Student: Which surface of the target does this nanobody cover?

Tutor: It covers a helical face of an acetyltransferase from Cyanobacteriota, where a hydrophobic patch lies among charged side chains. However plausible they seem, the structures and binding effects here are computed, not measured.

Student: The target sequence is: MLDQQKRLCSPEEIEQAITELERYRERIVNDLFQSARRVDVPHKTAMANIGKNPEIMRIDAKIEALQAKQSQLR

The starting nanobody is: ELQLVESGGGLVQAGGSLTVSCAASGFTFSHAQMHWSRQAPGKERELVATIFARGIISYADTVKGRFTISRDNAKNTLYLQMNSLKPEDTAMYYCARVLSFSKGSVYWGQGTQVTVSG

Here is the predicted structure of the unmutated complex.
């Protein structure tokens, strides 16, 4: 009876995945901020809206999960 | 190790100018979104200025036209040039890197005190 659906990532692979997610997040954040500037949305409001964006929330959650997994492996 | 070290704070008279700096290390500075925030005694910390890796800049309304954020990626240094200073600008000024936008998680430096006297 073997359940070998193992996806053990090395610490280096996890770090690279976090880096790629951070770069992707930055692209989305820049686009959202540029859109906010075009319609004169206040700075504080634009930052709050970025934090509520569903894609940003999903990426942040993925980064957090990978960071927790990395801590468990060390 | 991630480090943010602010400097350049001090006492300045109203109407004066001051530049604060932030030396960054332990991460790829040129790819990072950076902030200046400030906290006056008894008040909540407020976001002052943001600079994105791709050069987009934004300011809080209270500082627009008076403050200038900039970065030098070759020196891993973030700057805030403050002109036409007012007593209400008195605060601890923090350099910051955003870690999570949805949770508002931020790595802060130790801060540098700016005091504006009338």
């Amino acid at each position: 009876m073997l359940d070998q659906q193992k996806r053990l990532c090395s610490p280096e692979e996890i770090e690279q995945a976090i880096t790629e997610l951070e770069r992707y997040r930055e692209r989305i954040v820049n686009d959202l901020f540029q859109s906010a500037r075009r319609v004169d949305v206040p700075h504080k409001t634009a930052m709050a809206n970025i934090g509520k964006n569903p894609e940003i929330m999903r990426i942040d959650a993925k980064i957090e999960a990978l960071q927790a997994k990395q801590s468990q492996l060390r | 190790e991630l480090q943010l070290v602010e400097s350049g704070g001090g006492l300045v008279q109203a109407g004066g100018s001051l530049t604060v700096s932030c030396a960054a290390s332990g991460f790829t500075f040129s790819h990072a979104q950076m902030h200046w925030s400030r906290q006056a005694p008894g008040k909540e910390r407020e976001l002052v200025a943001t600079i994105f890796a791709r050069g987009i800049i934004s300011y809080a309304d209270t500082v627009k036209g008076r403050f200038t954020i900039s970065r030098d990626n070759a020196k891993n240094t973030l700057y805030l040039q403050m002109n036409s200073l007012k007593p209400e600008d008195t605060a601890m000024y923090y350099c910051a890197r955003v870690l999570s936008f949805s949770k508002g998680s931020v790595y802060w430096g130790q801060g540098t005190q700016v005091t504006v006297s009338g």

Numbering runs sequentially along each chain, without an antibody scheme. What does H31E/A53Y/S102K in the binder do?

Tutor: This mutant is a much poorer predicted binder than the parent sequence, meaning the best design so far. Binder Ser102, in CDR3, hydrogen-bonds to target Asp60, and lysine may fit badly there. With no reliable pose for the mutant, that remains an inference.

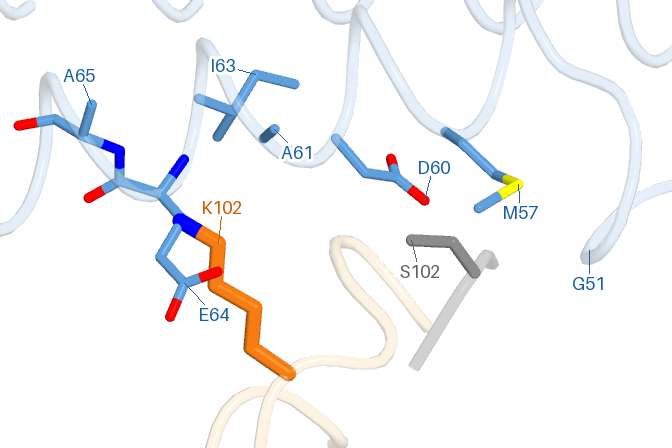
S102K is shown near target Met57, Asp60 and Glu64, with the old side chain gray, the new one orange and target residues blue. The close-ups each come from a single predicted structure, whose polar contacts are dashed; the description keeps to bonds found in a majority of the models.

Student: What about R54A/Y59L/F101Q?

Tutor: Predicted binding is far weaker, and the pose is uncertain. Binder Arg54 and Tyr59 only graze the target, whereas Phe101 rests against target Arg25, Val29, Met47, Ile50 and Ile56. Polar glutamine probably suits that largely greasy site poorly.

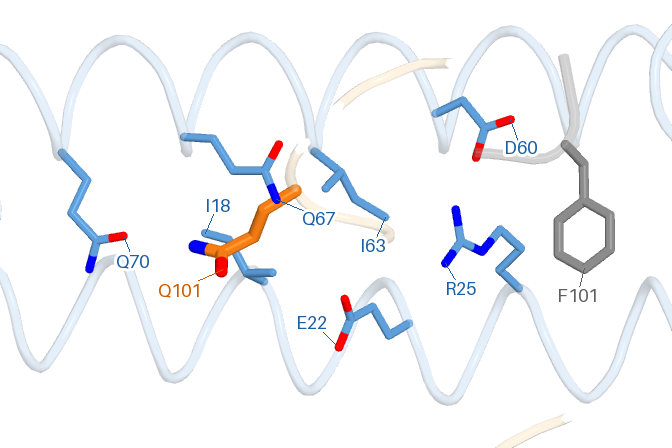
F101Q appears with target Glu22, Arg25 and Asp60.

Student: And F52V/S58Q/K103Y?

Tutor: It is expected to hurt badly. In the parent sequence, Phe52 covers target Val29 and Phe33, Ser58 hydrogen-bonds to target His43, and Lys103 pairs with target Glu64. The new contacts are unclear, but lost bulk and charge could both matter.

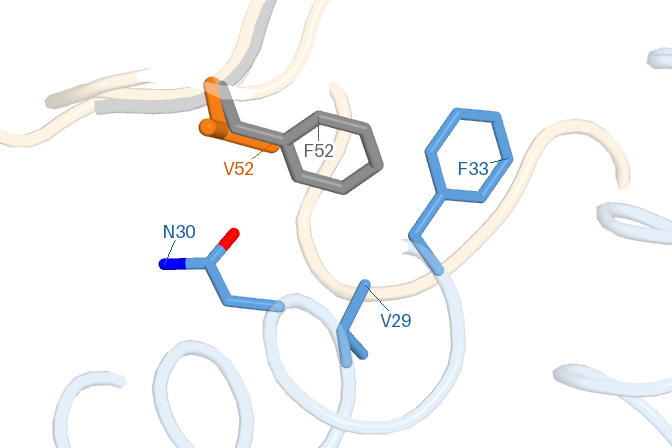
F52V is drawn with target Val29, Asn30 and Phe33.

Student: How does A53Y/I56H/I57L, all in CDR2, fare?

Tutor: It is a poorer predicted binder, with no dependable pose. Binder Ile56 lies against target Asn30, Phe33 and Gln34, packing that histidine may not match. Tyrosine could also crowd the spot where binder Ala53's backbone bonds to target Glu26.

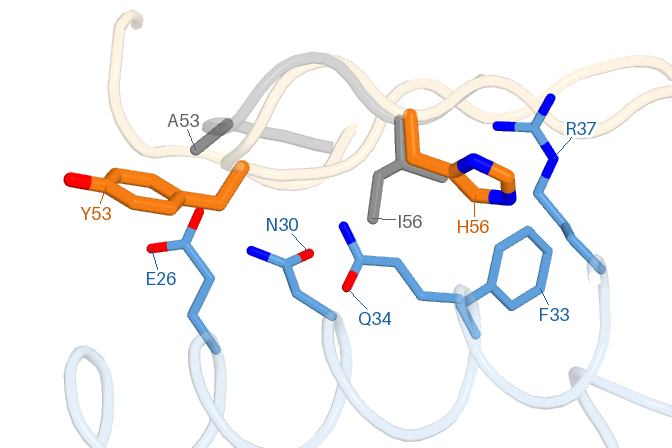
I56H and A53Y are shown with target Glu26, Asn30 and Phe33.

Student: What happens with S58F/L99Y/S100I?

Tutor: It is predicted to be strongly deleterious. Both serines lose the hydroxyls that bond to target His43 and Asp60, respectively. The mutant cannot be placed reliably, so each substitution's share is unknown.

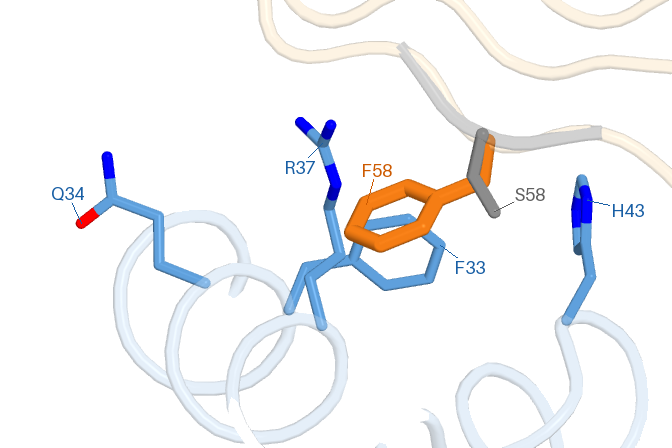
S58F appears beside target Phe33 and His43.

Student: And A53L/L99I/F101K?

Tutor: This is expected to be a much weaker binder. Binder Ala53 and Leu99 hydrogen-bond through their backbones, which other residues could do too. Although the new pose is unresolved, the likelier problem is a charge replacing Phe101's hydrophobic ring.

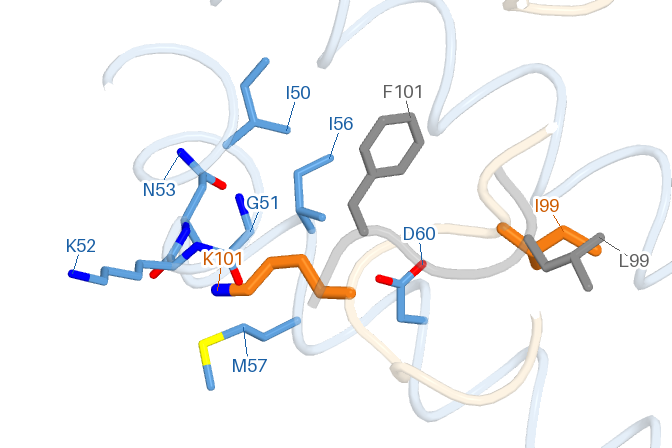
F101K and L99I are drawn with target Ile50, Ile56 and Asp60.

Student: What does I57E/S58N/S102I do?

Tutor: Predicted binding is much weaker, with no trustworthy pose. Binder Ser102 holds target Asp60 through both backbone and hydroxyl, and isoleucine cannot supply the latter. The substitutions near target Arg37 and His43 may contribute too.

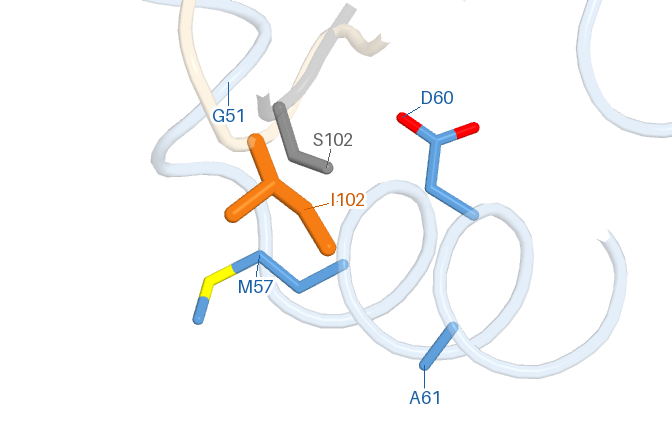
S102I is shown with target Gly51, Met57 and Asp60.

Student: What about F52W/S58I/F101I?

Tutor: It is a far better predicted binder and becomes the parent sequence. Binder Trp52 contacts target Glu26, Val29 and Met47, leaving Phe33. Binder Ile58 gives up serine's bond to target His43 and packs against Phe33 and Met47, plausibly a better home for a nonpolar side chain. The smaller Ile101 retains target Arg25, Ile56 and Asp60.

The pose also shifts: binder Thr28 and His31 reach target Thr19, and binder Arg97 pairs with target Glu15, while binder Leu47 and Thr50 release target His43. No single substitution can take the credit.

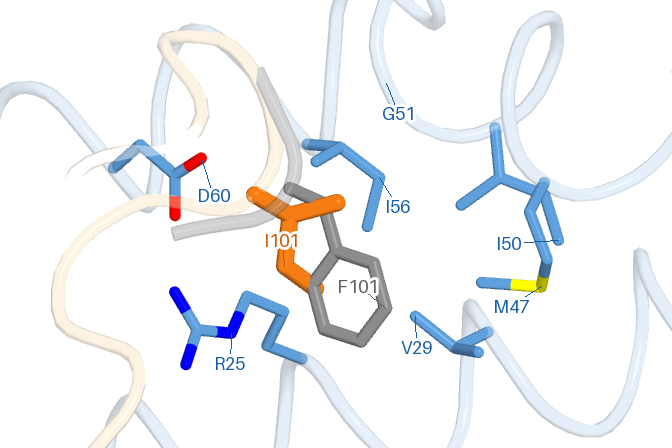
F101I appears among target Arg25, Val29, Ile50 and Ile56.

Student: And Q33T/W52F/I101F from there?

Tutor: Predicted binding is stronger, so this becomes the parent sequence, with Ile58 carried forward. Binder Thr33 bonds to target Glu26 through backbone and side chain, where glutamine has no steady contact. The restored Phe52 reaches target Phe33 and Ile50, and Phe101 regains target Val29 and Ile50, suggesting that these rings fill the patch well. Binder Leu47 and Thr50 also return to target His43, though binder Arg54 loses target Glu26.

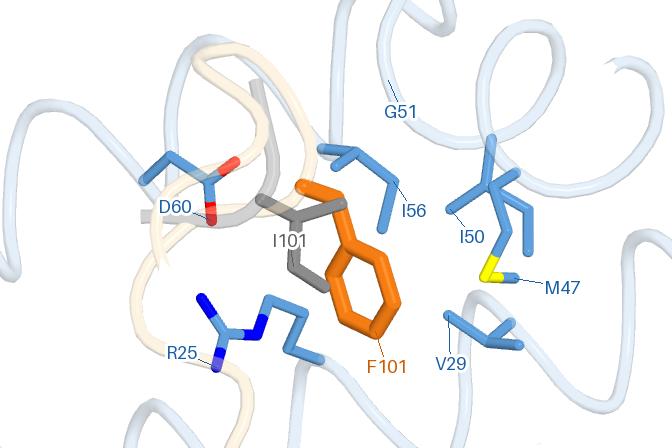
I101F is drawn among target Arg25, Val29, Ile50 and Ile56.

Student: How does G26V/F101R/S102I compare?

Tutor: It is expected to hurt greatly. No convincing pose emerges, but removing both Phe101's ring and Ser102's hydroxyl probably undermines CDR3's hold on the hydrophobic patch and target Asp60.

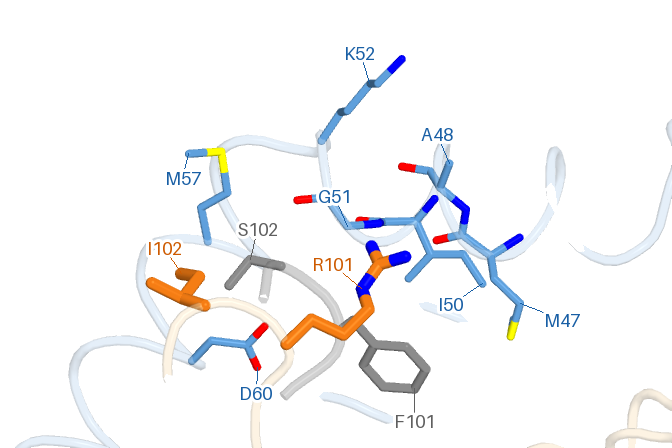
F101R and S102I are shown with target Met47, Ile50 and Asp60.

Student: And H35Y/F52M/R97H?

Tutor: That mutant is a far poorer predicted binder, of uncertain pose. Binder Arg97 forms a salt bridge with target Glu22 in this parent sequence, which mostly uncharged histidine is unlikely to keep. Flexible methionine may also pack less well than Phe52.

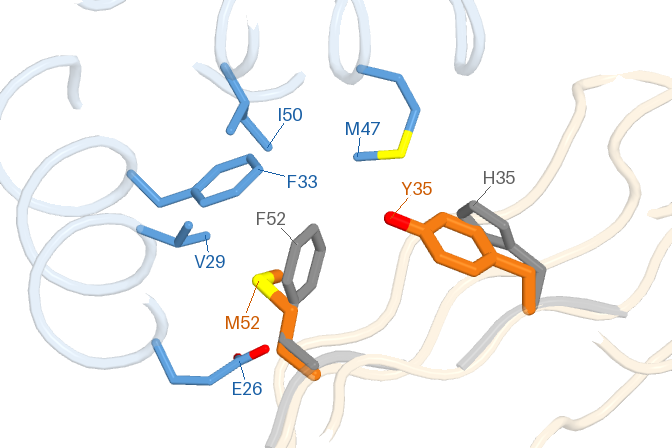
F52M and H35Y appear with target Val29, Phe33 and Met47.

Student: What of A53G/I58L/Y59K?

Tutor: It is predicted to be neutral, so the parent sequence stays. Binder Gly53 keeps the backbone bond to target Glu26, Leu58 covers target Phe33 and His43 as isoleucine does, and Lys59 remains peripheral. Position 58 seems to accept either branched hydrophobe.

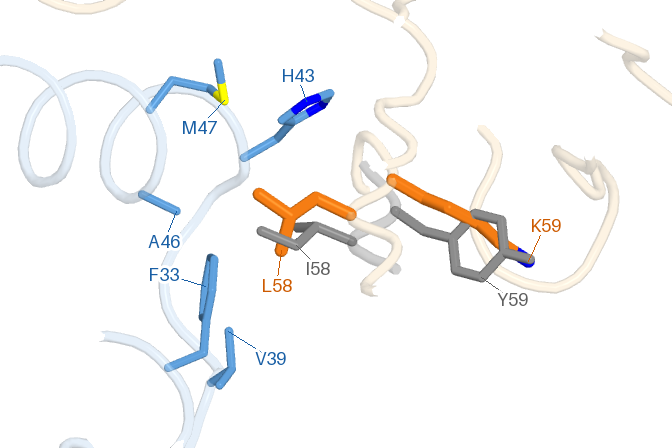
I58L and Y59K are drawn with target Phe33, His43 and Met47.

Student: What does G26L/I56T/S100D do?

Tutor: Much weaker binding is predicted. Binder Ser100 hydrogen-bonds to target Asp60, so aspartate there could repel it, while threonine at binder position 56 offers target Phe33 less nonpolar surface. Neither idea has a reliable pose to confirm it.

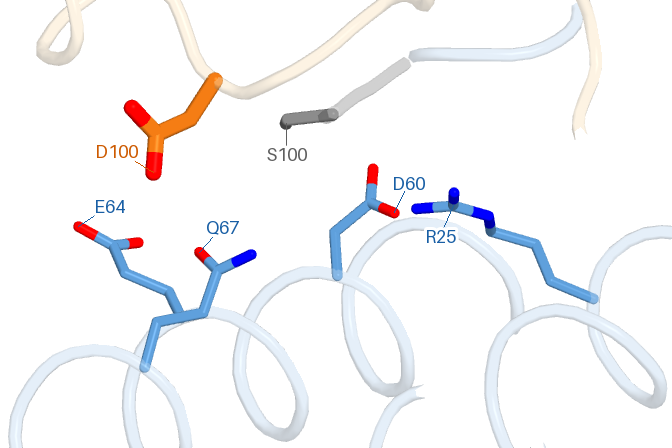
S100D is shown with target Arg25, Asp60 and Glu64.

Student: And I58G/L99V/S102R?

Tutor: The combination is predicted to be highly deleterious. Binder Gly58 scarcely reaches target Phe33 and His43, and Val99 loses the backbone bond to target Arg25. Binder Arg102 gains a salt bridge with target Glu64 but lacks serine's side-chain bond to Asp60, and CDR1 lets go of target Thr19. The new charge pair apparently cannot repay those losses.

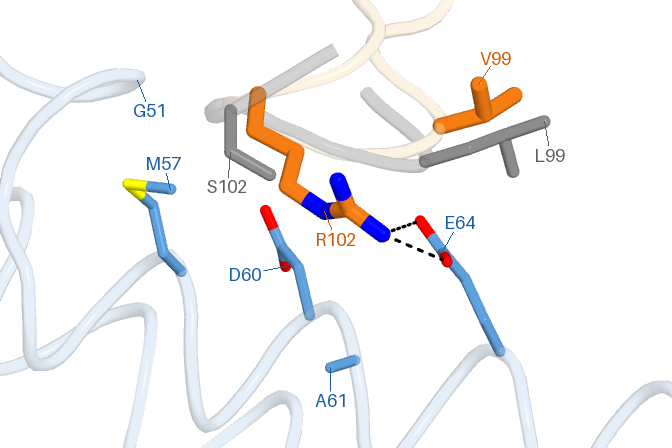
S102R and L99V appear with target Met57, Asp60 and Glu64.

Student: How about H31F/I56R/I58K?

Tutor: It is expected to be a far weaker binder, and its placement is unclear. Binder Ile56 and Ile58 both lean on target Phe33, so two charged replacements plausibly spoil that packing. Binder His31, which bonds to target Thr19's backbone, also goes.

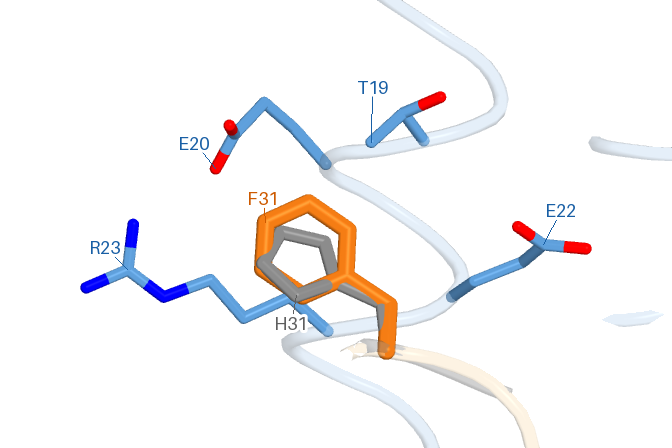
H31F is drawn beside target Thr19 and Arg23.

Student: And G26A/Y59W/S100R?

Tutor: Predicted binding is far weaker. Binder Arg100 lies against target Asp60 and Glu64 without serine's hydrogen bond. The pose shifts, costing CDR1 bonds to target Thr19 and Glu26. Since the other two positions are marginal, arginine's bulk may be responsible, despite its complementary charge.

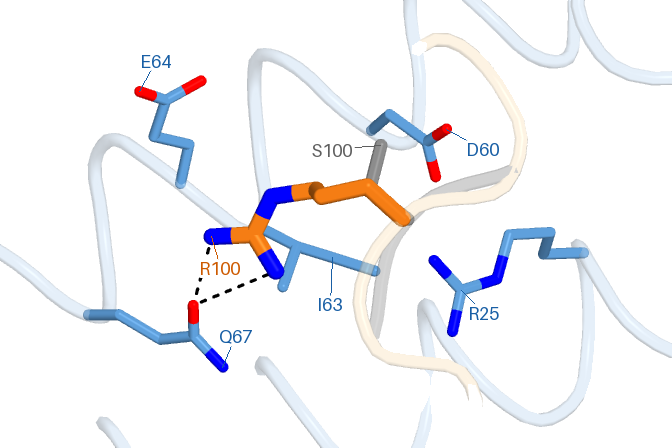
S100R is shown with target Asp60 and Glu64.

Student: What happens with R54L/I58M/L99E?

Tutor: It is a much poorer predicted binder. In the parent sequence, Arg54 meets target Arg27 and Asn30, Ile58 meets target Phe33 and His43, and Leu99's backbone bonds to target Arg25. Without a dependable new pose, these contacts do not explain the drop.

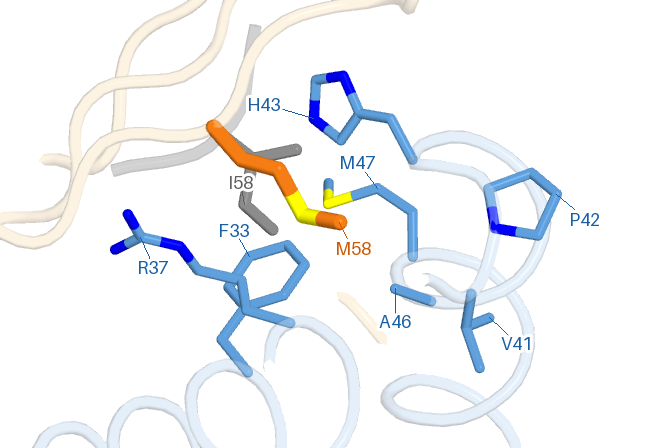
I58M appears with target Phe33, His43 and Met47.

Student: And H31F/L99I/S105L?

Tutor: Predicted binding is about unchanged, and the parent sequence is kept. Binder Phe31 loses histidine's hydrogen bond but still rests on target Thr19 and Arg23. Binder Ile99 preserves the backbone bond, and Leu105 just brushes target Glu64. This suggests that the earlier mutants containing H31F or L99I suffer mainly from their other substitutions.

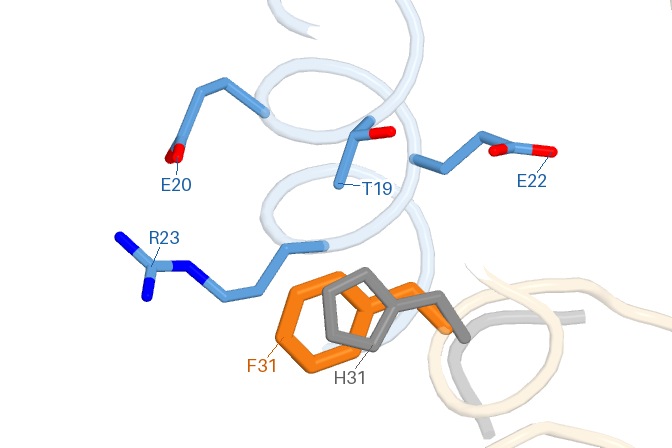
H31F is shown with target Thr19, Glu22 and Arg23.

Student: What about T28L/H35Y/S102N?

Tutor: It is expected to hurt severely. Binder Leu28 loses threonine's contact with target Thr19, and Tyr35 makes no steady contact. Binder Asn102 keeps the backbone bond to target Asp60 but not the side-chain bond or the contact with target Gly51. Losses in both loops may add up.

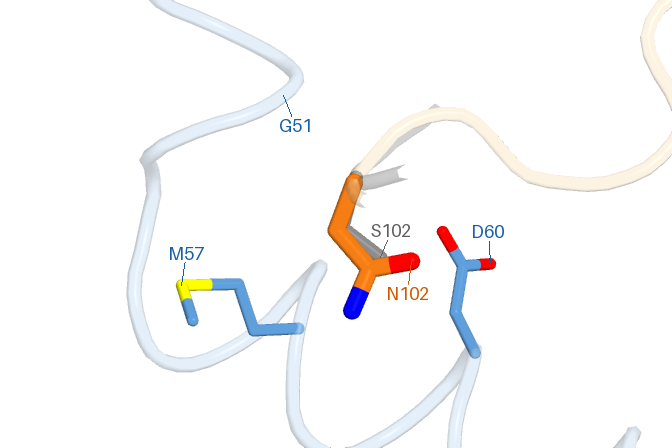
S102N is drawn with target Gly51, Met57 and Asp60.

Student: Which design ranks highest overall?

Tutor: The one differing from the start by Q33T/S58I, a far better predicted binder: ELQLVESGGGLVQAGGSLTVSCAASGFTFSHATMHWSRQAPGKERELVATIFARGIIIYADTVKGRFTISRDNAKNTLYLQMNSLKPEDTAMYYCARVLSFSKGSVYWGQGTQVTVSG

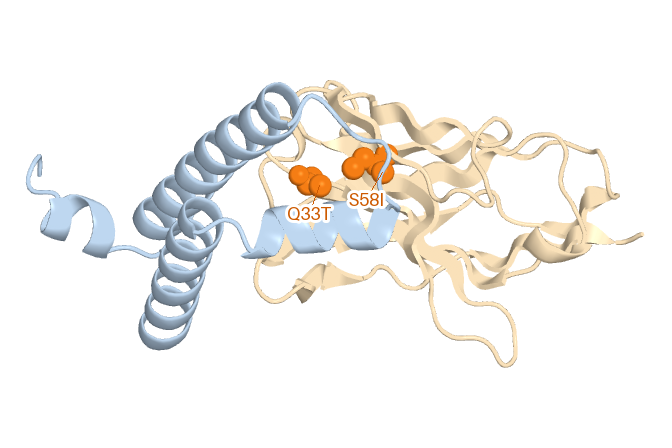
The whole complex shows the target in pale blue and the binder in pale orange, with the Q33T/S58I side chains as orange spheres.

Student: So what does this target want from a binder?

Tutor: The predictions favor a hydrophobic center, with binder Phe52 and Phe101 over target Val29 and Ile50, although tryptophan and isoleucine there also serve in one combination. Against target Phe33, they favor binder Ile56 and either isoleucine or leucine at 58.

Around that center, they favor small hydroxyl side chains: binder Thr33 for target Glu26, and Ser100 and Ser102 for target Asp60. Binder Arg97 and Lys103 add salt bridges to target Glu22 and Glu64, while binder positions 31, 53, 59 and 99 tolerate some change.

Because the substitutions come in groups, these preferences are inferred. Still, the predictions argue against polar or charged residues at binder position 101, charge or lost bulk at 56 and 58, and larger replacements for the serines at 100 and 102.